The starting design is an antibody Fv directed at caspase recruitment domain-containing protein 19 from Euteleosteomorpha, possibly a single domain of that protein.

Target sequence: MTDLDDYHEQLQKDAHFLCSDQRMDTELVDRLVLQLNRIYPQILSDKEAHRFRNQSVPTKVRLAELLKHLNEKGEESCHEFYRGLHIHAEDIYYSLPSRVRQRGENT

Starting design: VH: QVKLVQSGAEVKKPGASVKVSCKASGYTFTRNTVAWVRQAPGQGLEWIGEIRIKDGKKNYAQKFQGRATMTADTSTSTVYMELSSLRSEDTAVYYCARLDYPDLVMDVWGQGTTVTVSS VL: DIQMTQSPSSLSASVGDRVTITCQASQDILLNLNWYQQKPGKAPKLLIYYAKLLQSGVPSRFSGSGSGTDYTFTISSLQPEDIATYYCQQDLGLPRTFGGGTKVEIK

Backbone model:
């Protein structure tokens, strides 16, 4: 079980759940974008962060575009999204389809 | 069990170099980053730098850039940190610590290596 | 560099007392904060990560809270084995930086 380098695949599995979950509200999505913009190494440039925090775009649309963008950026970007989610929304993190299976292996 | 075991104490003169080793066991060495943190006598903790084992990417605190060199040997699961041009203020205990993948937190630390720099 | 200011530098308390240690960052660190315990002659031990999550095997009397720039570490009922120095550490940026430490003693 060497799934730590497959966050790209995990994000594809979890995308529908994330885009459907009411807890993925505007405040949380904005905080996740800020996390990805502020960490080292920077995952989202200042221009990208401004794009994904544009309040004139519905949050569900911004989230879907963000997840697509992170998948295109690669494995490290997907990993950092999950870290951000774990930091800022641990309840959502532990309820994800990909995480429910992994959590059961914690021994 | 996850374990980091460091090389023994060193006594050095100013201007010399020291190379401290940190041998990892009980986890997949290449999945993790190893950080180096030092602690001068009676002082707090100071991050020196870290090496991502997977690809060898290194980051150093600015004050150690050019003096500290980190390397890894995956065949022996060992990380090395070499500090050159030693000064008396480099007297400290030097720790290695792994950043746990995927959470990237320093969850397991080596026992420390005392480096004493004196005339 | 992100500066971490920890207070108090030392404290004395009785067994059973509630102990509170604070840590202030020079900028918003978005819950990217860890707490360590260090006993004399020993390496630091991770207690709390992501500001509030308890590391496996750590007693539940230890907790963390806070947001933005201001974070709090609490021992709900001080035990004799809790004599140690405690450090906060931020993970948002490099260099990773630590607070100055808080030495906890029993009266």
């Amino acid at each position: 079980m060497t799934d730590l380098d497959d966050y790209h695949e995990q994000l594809q599995k979890d995308a529908h759940f994330l885009c459907s979950d009411q807890r993925m509200d505007t405040e949380l999505v904005d905080r996740l974008v800020l996390q990805l913009n502020r960490i080292y190494p920077q995952i989202l440039s200042d221009k990208e962060a401004h794009r994904f925090r544009n309040q004139s775009v519905p949050t569900k649309v911004r989230l879907a575009e963000l997840l697509k963008h992170l998948n295109e950026k690669g494995e490290e970007s997907c990993h950092e999204f999950y870290r951000g989610l774990h930091i800022h929304a641990e309840d959502i993190y532990y309820s994800l389809p990909s995480r429910v299976r992994q959590r059961g292996e914690n021994t | 069990q996850v374990k980091l075991v460091q090389s023994g104490a060193e006594v050095k003169k100013p201007g010399a170099s020291v190379k401290v080793s940190c041998k990892a066991s009980g986890y997949t060495f290449t999945r993790n980053t190893v950080a180096w943190v030092r602690q001068a006598p009676g002082q707090g903790l100071e991050w020196i730098g870290e090496i991502r084992i997977k690809d060898g990417k290194k980051n150093y605190a600015q004050k150690f850039q050019g003096r500290a060199t980190m390397t890894a040997d995956t065949s022996t699961s060992t990380v090395y940190m070499e500090l050159s041009s030693l000064r008396s203020e480099d007297t400290a205990v030097y720790y290695c610590a792994r950043l746990d993948y995927p959470d990237l937190v320093m969850d397991v630390w080596g026992q420390g290596t005392t480096v004493t720099v004196s005339s | 560099d992100i500066q971490m200011t920890q207070s108090p530098s030392s404290l004395s308390a009785s067994v059973g007392d509630r102990v509170t240690i604070t840590c202030q960052a020079s900028q918003d660190i978005l819950l990217n904060l860890n707490w360590y315990q260090q006993k004399p002659g020993k390496a630091p031990k991770l207690l709390i990560y992501y500001a509030k999550l308890l590391q496996s095997g750590v007693p539940s009397r230890f907790s963390g809270s806070g947001s933005g720039t201001d974070y709090t570490f609490t021992i709900s009922s001080l035990q004799p084995e809790d004599i140690a120095t405690y450090y906060c550490q931020q993970d948002l940026g490099l260099p990773r930086t630590f607070g100055g430490g808080t030495k906890v003693e029993i009266k």

Numbering runs sequentially along each chain. Antibody residues are marked HC (heavy chain) or LC (light chain), and unmarked residues belong to the target. Every structure and every effect on binding described here comes from computational prediction, and none is measured.

The Fv sits on a mostly helical surface. CDR-H3, from HC Tyr101 to HC Leu104, lies along His79, Arg83 and His86, while HC Arg52 forms a salt bridge with Glu76. CDR-L1 and CDR-L2 cover Leu34, Gln35, Arg38 and the stretch from His86 to His88. Tyr40, in a target loop, meets HC Asn59, LC Leu92 and LC Leu94.

## Variant 1: LC 30 and 94

Tyrosine in place of LC Leu30 (CDR-L1) and asparagine in place of LC Leu94 (CDR-L3) give a large predicted loss. The first leucine rests against Leu34 and Arg38 and hydrogen bonds to His88 through its backbone, and the second leans on Tyr40. The variant has no reliable pose. Added bulk at one site or polarity at the other could disturb these nonpolar contacts.

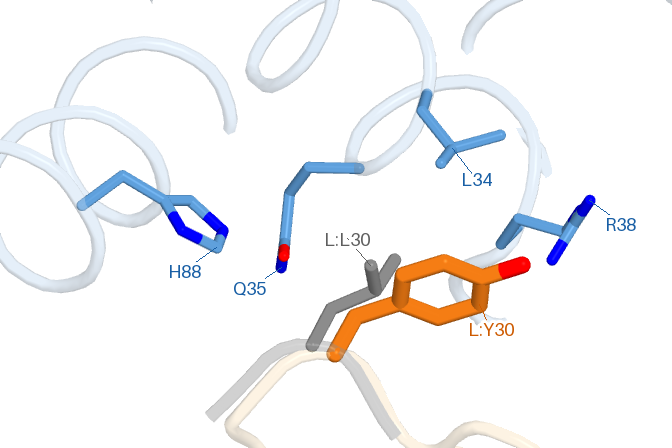
Tyrosine in place of LC Leu30, laid onto the earlier pose near Leu34, Gln35, Arg38 and His88, with the old side chain gray, the new one orange and target residues blue. Throughout, dashed lines are the polar contacts of just the one model drawn; only those that persist from model to model count as bonds in the text.

## Variant 2: HC 103

With tyrosine in place of HC Asp103 (CDR-H3), predicted affinity decreases sharply. The aspartate hydrogen bonds to His86 and, through its backbone, to Arg83. No trustworthy placement emerges for the variant, so it is only an inference that a broad, rigid ring fits poorly here.

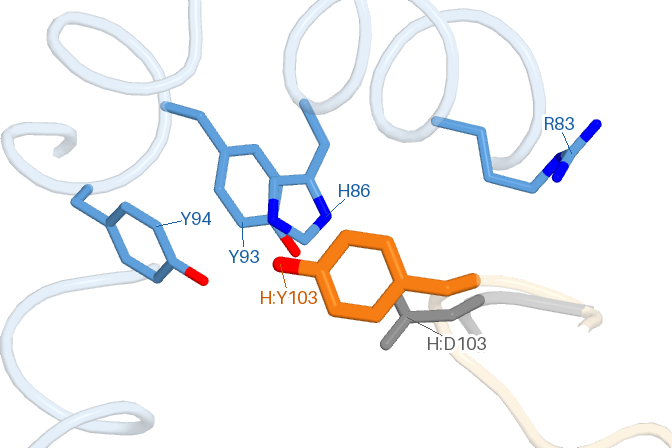
Tyrosine in place of HC Asp103, overlaid on the earlier pose with Arg83, His86, Tyr93 and Tyr94.

## Variant 3: LC 32

Glycine in place of LC Asn32 (CDR-L1) underperforms badly in silico. Asparagine hydrogen bonds to Gln35, a natural pairing of two amides, whereas the variant cannot be positioned with confidence. Glycine removes that side chain and may also loosen the loop.

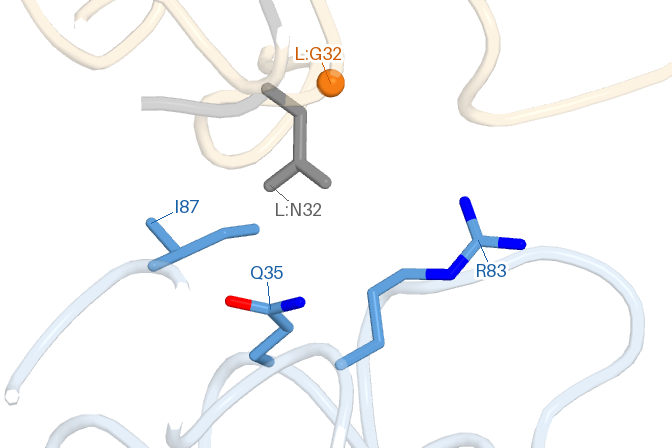
Glycine in place of LC Asn32, with Gln35, Arg83 and Ile87.

## Variant 4: HC 101 and LC 30

Phenylalanine in place of HC Tyr101 (CDR-H3), together with threonine in place of LC Leu30, is far inferior by the score. In the incumbent, the tyrosine lies against Leu4, Tyr7 and His79, and the leucine against Leu34 and Arg38. The variant's pose is too uncertain to read. Phenylalanine keeps the ring without its hydroxyl, and threonine is shorter and more polar than leucine; either change could be responsible.

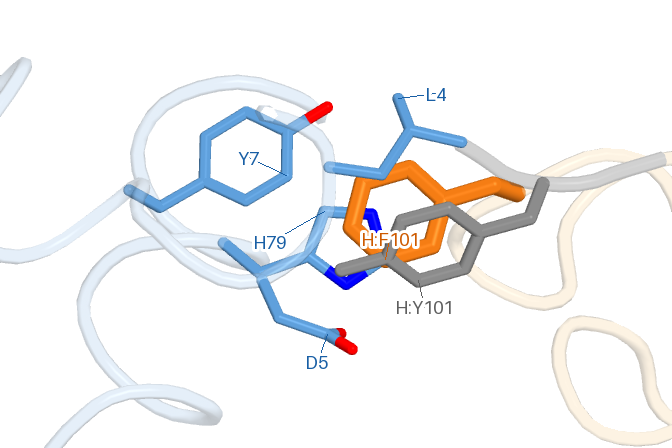
Phenylalanine in place of HC Tyr101, superimposed on the earlier pose beside Leu4, Asp5, Tyr7 and His79.

## Variant 5: LC 31

Valine in place of LC Leu31 (CDR-L1) brings a steep predicted loss. Leucine nestles against Ile87 and His88, and with valine no dependable pose is found. Valine is also hydrophobic but shorter, and it branches nearer the backbone, which suggests that reach and shape matter at this patch.

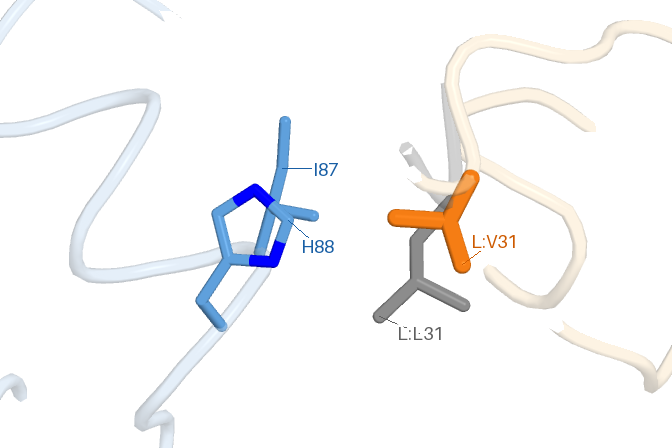
Valine in place of LC Leu31, next to Ile87 and His88.

## Variant 6: HC 31 and LC 50

Leucine in place of HC Arg31 (CDR-H1) and leucine in place of LC Tyr50 (CDR-L2) greatly decrease predicted affinity. Each keeps its predecessor's partners: Leu4 for the first, His86 and Ile87 for the second. Elsewhere, His88 loses its contacts with LC Leu30 and LC Leu31, and Tyr40 loses its hydrogen bond to HC Asn59. New contacts, including a salt bridge from HC Lys57 to Glu76, apparently fail to compensate. The loss cannot be assigned to either replacement alone.

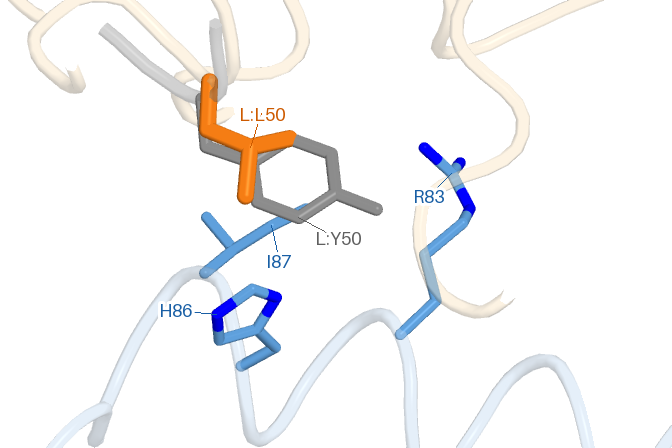
Leucine in place of LC Tyr50, with Arg83, His86 and Ile87.

## Variant 7: HC 102

Glutamate in place of HC Pro102 (CDR-H3) increases predicted affinity, and this variant becomes the incumbent. Proline rests on His79 and hydrogen bonds to it through the backbone. Glutamate keeps that bond and adds a hydrogen bond to Tyr93 and a salt bridge with Arg99. HC Tyr101 trades its packing on His79 for a backbone hydrogen bond, and HC Lys57 pairs with Glu76. The gain could come from the new polar contacts or simply from freeing the loop of proline's constraint.

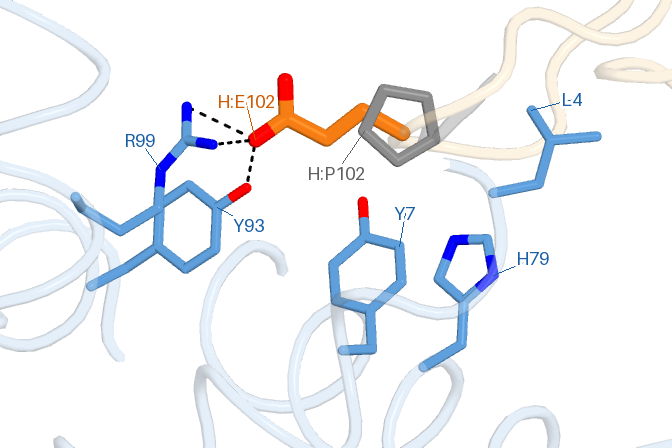
Glutamate in place of HC Pro102, among Leu4, Tyr7, His79, Tyr93 and Arg99.

## Variant 8: LC 50

Lysine in place of LC Tyr50 underperforms the incumbent by a wide margin in silico. Tyrosine covers His86 and Ile87, while lysine keeps only Ile87 and brings a positive charge close to Arg83. Repulsion and the missing ring probably both contribute. A salt bridge between HC Lys54 and Asp5 also disappears.

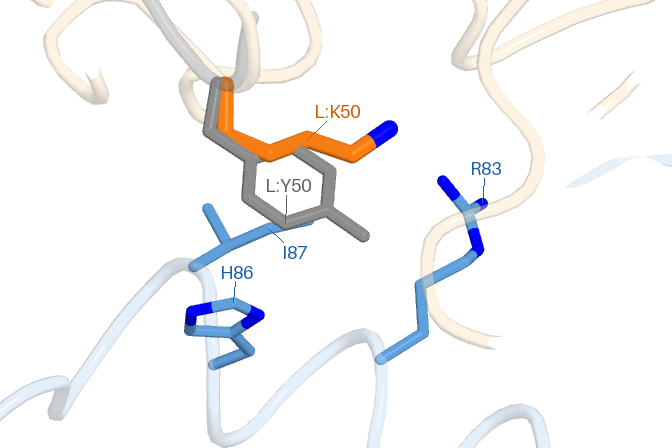
Lysine in place of LC Tyr50, near Arg83, His86 and Ile87.

## Variant 9: LC 50 and 92

Leucine in place of LC Tyr50, now with proline in place of LC Leu92 (CDR-L3), is much inferior by the score. LC Leu50 again touches His86 and Ile87. Proline retains Ile39 and the backbone hydrogen bond with Tyr40 but gives up Arg38, and Leu4 loses contacts with HC Arg31 and HC Tyr101. Leucine at LC 50 is common to this variant and variant 6, which makes it suspect without isolating it.

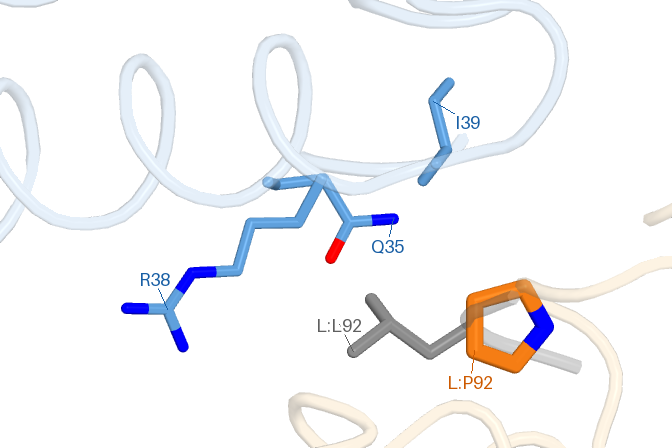
Proline in place of LC Leu92, with Gln35, Arg38 and Ile39.

## Variant 10: HC 104 and LC 53

Tyrosine in place of HC Leu104 (CDR-H3) and isoleucine in place of LC Leu53 (CDR-L2) yield a predicted gain, and both carry forward with HC Glu102 in the new incumbent. Tyrosine preserves the packing against His79 and Arg83 and adds a hydrogen bond to His79. Isoleucine meets His86 and Glu90, just as leucine does. HC Arg31 gains a salt bridge with Asp3, while those of HC Lys54 and HC Lys57 vanish. A ring with a polar tip plausibly suits histidine and arginine neighbors, but neither replacement is tested alone.

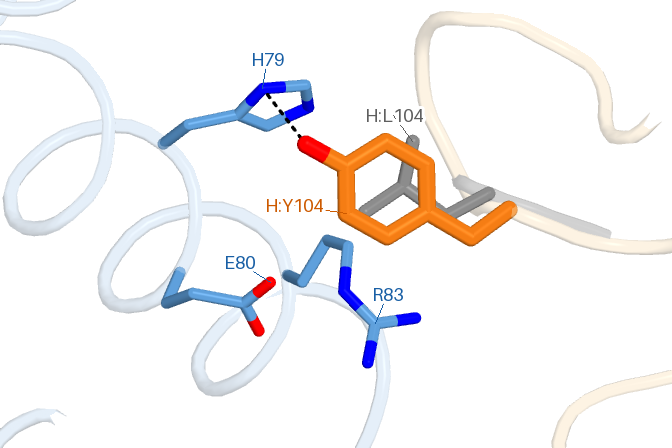
Tyrosine in place of HC Leu104, alongside His79, Glu80 and Arg83.

## Variant 11: LC 32

Predicted affinity falls heavily with tyrosine in place of LC Asn32. The hydrogen bond to Gln35 survives, and the ring adds packing against Gln35, Ile39, Arg83 and Ile87. However, HC Arg31 loses Asp3 and HC Asn59 no longer packs against Tyr40. The larger residue may wedge the surfaces out of register. Together with the glycine result, this points to a site suited to a compact polar side chain.

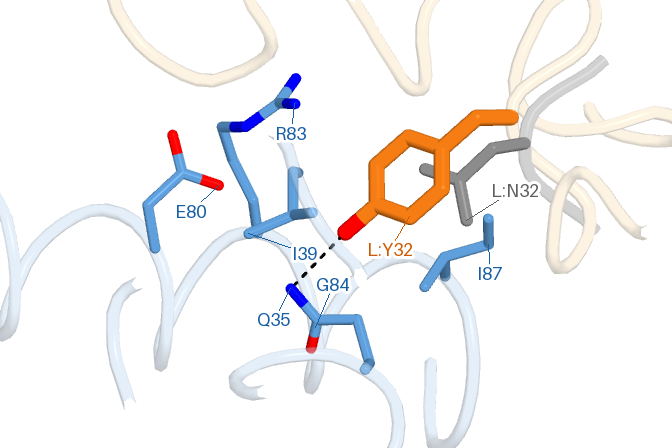
Tyrosine in place of LC Asn32, amid Gln35, Ile39, Glu80, Arg83, Gly84 and Ile87.

## Variant 12: LC 30 and 50

Serine in place of LC Leu30 plus glutamate in place of LC Tyr50 produces a major predicted loss. Serine abandons the leucine's packing on Leu34 and Arg38 and only grazes its neighbors. Glutamate stays against His86 and Ile87 but lacks the hydrogen bond to Arg83 that tyrosine makes in this incumbent, and it forms no salt bridge there. LC Asp28 pairs with Arg38, while LC Leu92 loses Ile39 and HC Arg31 loses Asp3. Reduced nonpolar coverage at either site is a plausible cause.

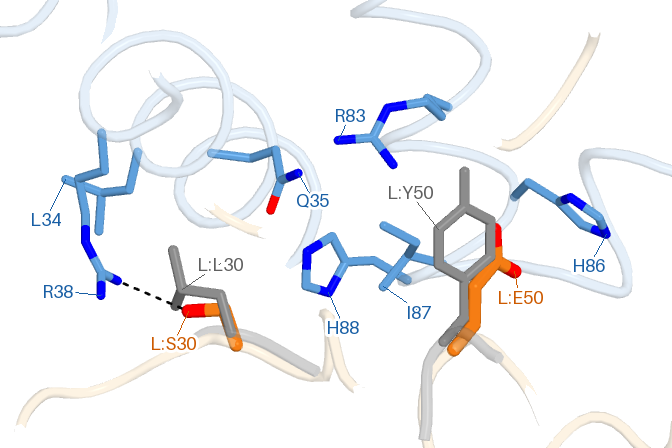
Serine in place of LC Leu30 and glutamate in place of LC Tyr50, with Leu34, Gln35, Arg38, Arg83, His86, Ile87 and His88.

## Variant 13: LC 31 and 50

Phenylalanine in place of LC Leu31 with histidine in place of LC Tyr50 underperforms in silico. Where leucine sits firmly on Ile87 and His88, phenylalanine only brushes them and the target's Arg31. Histidine keeps His86 and Ile87 but does not bond to Arg83, which pairs with LC Asn32 instead. HC Asn59 leaves Tyr40, and HC Glu102 loses its salt bridge. A poorer fit of either ring could underlie these shifts.

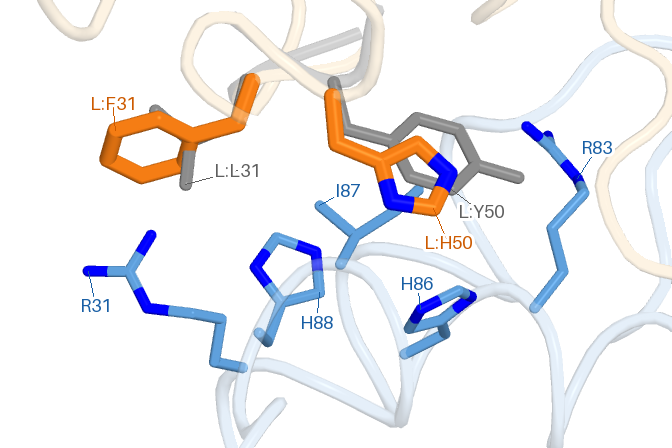
Phenylalanine in place of LC Leu31 and histidine in place of LC Tyr50, with the target's Arg31, Arg83, His86, Ile87 and His88.

## Variant 14: HC 101 and 103

Tryptophan in place of HC Tyr101 and arginine in place of HC Asp103 leave predicted affinity essentially unchanged, so the incumbent stays. Tryptophan keeps Tyr7 and the backbone bond to His79 but loses Asp5. Arginine keeps the backbone bond to Arg83 but not the hydrogen bond to His86. HC Glu102 also lets go of Tyr93 and Arg99. The backbone bonds may matter more than these side-chain contacts, although the two replacements could be offsetting each other.

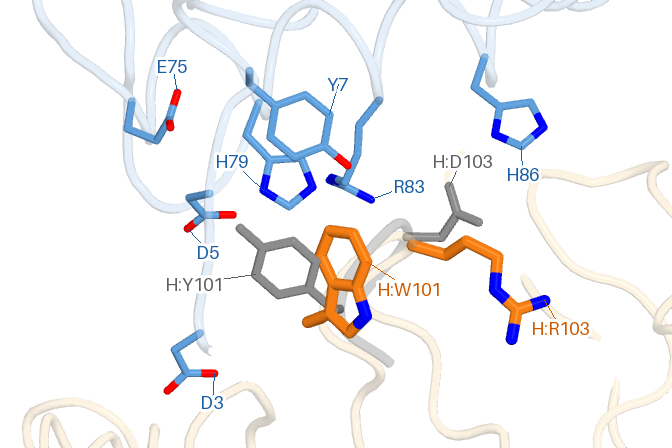
Tryptophan in place of HC Tyr101 and arginine in place of HC Asp103, with Asp3, Asp5, Tyr7, Glu75, His79, Arg83 and His86.

## Variant 15: HC 102

Valine in place of HC Glu102 is level with the incumbent by the score and is not adopted. The backbone bond to His79 remains, while the links to Tyr93 and Arg99 go, as do the HC Arg31 salt bridge and the contact of HC Tyr101 with Tyr7. Glutamate's polar contacts therefore seem dispensable in this background, and the gain in variant 7 may owe more to removing proline.

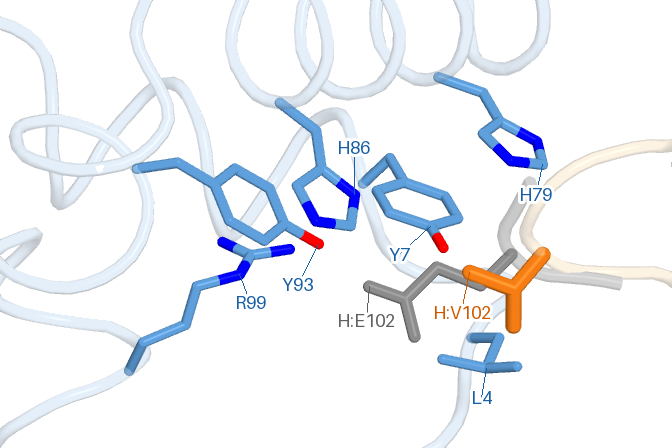
Valine in place of HC Glu102, with Leu4, Tyr7, His79, His86, Tyr93 and Arg99.

## Variant 16: HC 52 and LC 50

Tyrosine in place of HC Arg52 (CDR-H2) and tryptophan in place of LC Tyr50 lead to a large predicted loss. The salt bridge with Glu76 disappears, and the new tyrosine finds no stable partner. Tryptophan covers His86 and Ile87 without bonding to Arg83. HC Tyr104 gains Glu80, but LC Ile53 loses Glu90 and HC Arg31 loses Asp3. Each replacement removes a polar link, so either may be at fault.

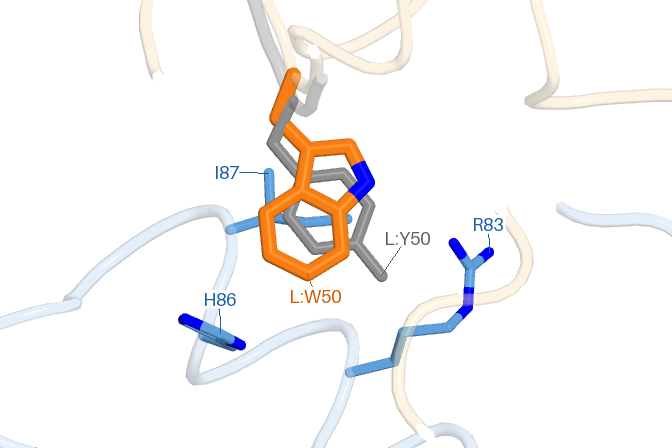
Tryptophan in place of LC Tyr50, against Arg83, His86 and Ile87.

## The resulting design

The best design is variant 10, carrying HC Glu102, HC Tyr104 and LC Ile53. It far outperforms the start in silico, and its interface is predicted with confidence.

Final design: VH: QVKLVQSGAEVKKPGASVKVSCKASGYTFTRNTVAWVRQAPGQGLEWIGEIRIKDGKKNYAQKFQGRATMTADTSTSTVYMELSSLRSEDTAVYYCARLDYEDYVMDVWGQGTTVTVSS VL: DIQMTQSPSSLSASVGDRVTITCQASQDILLNLNWYQQKPGKAPKLLIYYAKILQSGVPSRFSGSGSGTDYTFTISSLQPEDIATYYCQQDLGLPRTFGGGTKVEIK

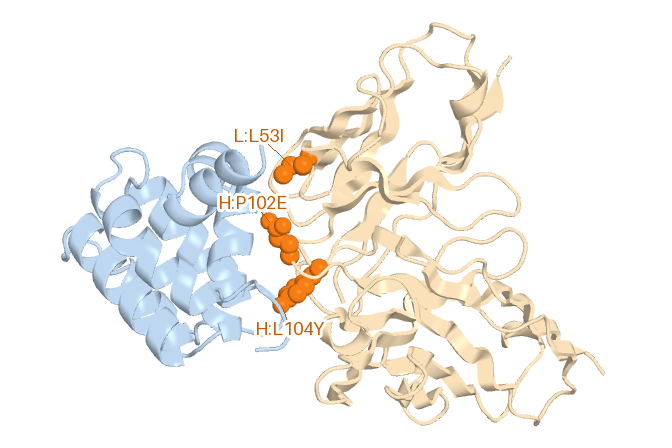
The whole final complex, with the target pale blue, the binder pale orange and side chains that differ from the start as orange spheres.

## What the predictions favor

Along the helix bearing His79 and Arg83, the predictions favor a CDR-H3 that keeps its backbone hydrogen bonds from HC 101 to 103. Glutamate or valine serves at HC 102, where proline appears less suitable. Tyrosine at HC 104 is favored in combination with isoleucine at LC 53. Tryptophan at HC 101 with arginine at HC 103 is tolerated, but tyrosine at HC 103 is best avoided.

The light chain appears stricter. The predictions favor leucine at LC 31 for Ile87 and His88, and asparagine at LC 32 for Gln35, over both smaller and larger residues. They favor tyrosine at LC 50, which covers His86 and Ile87 while bonding to Arg83. Every variant altering it fares worse, though only lysine, which puts like charges together, is tested alone.

On evidence from paired replacements only, it is also prudent to keep leucines at LC 30, 92 and 94 against Leu34 and the stretch from Arg38 to Tyr40, and arginine at HC 52 opposite Glu76. Extra contacts alone do not ensure higher predicted affinity, especially when added bulk comes with the loss of established ones.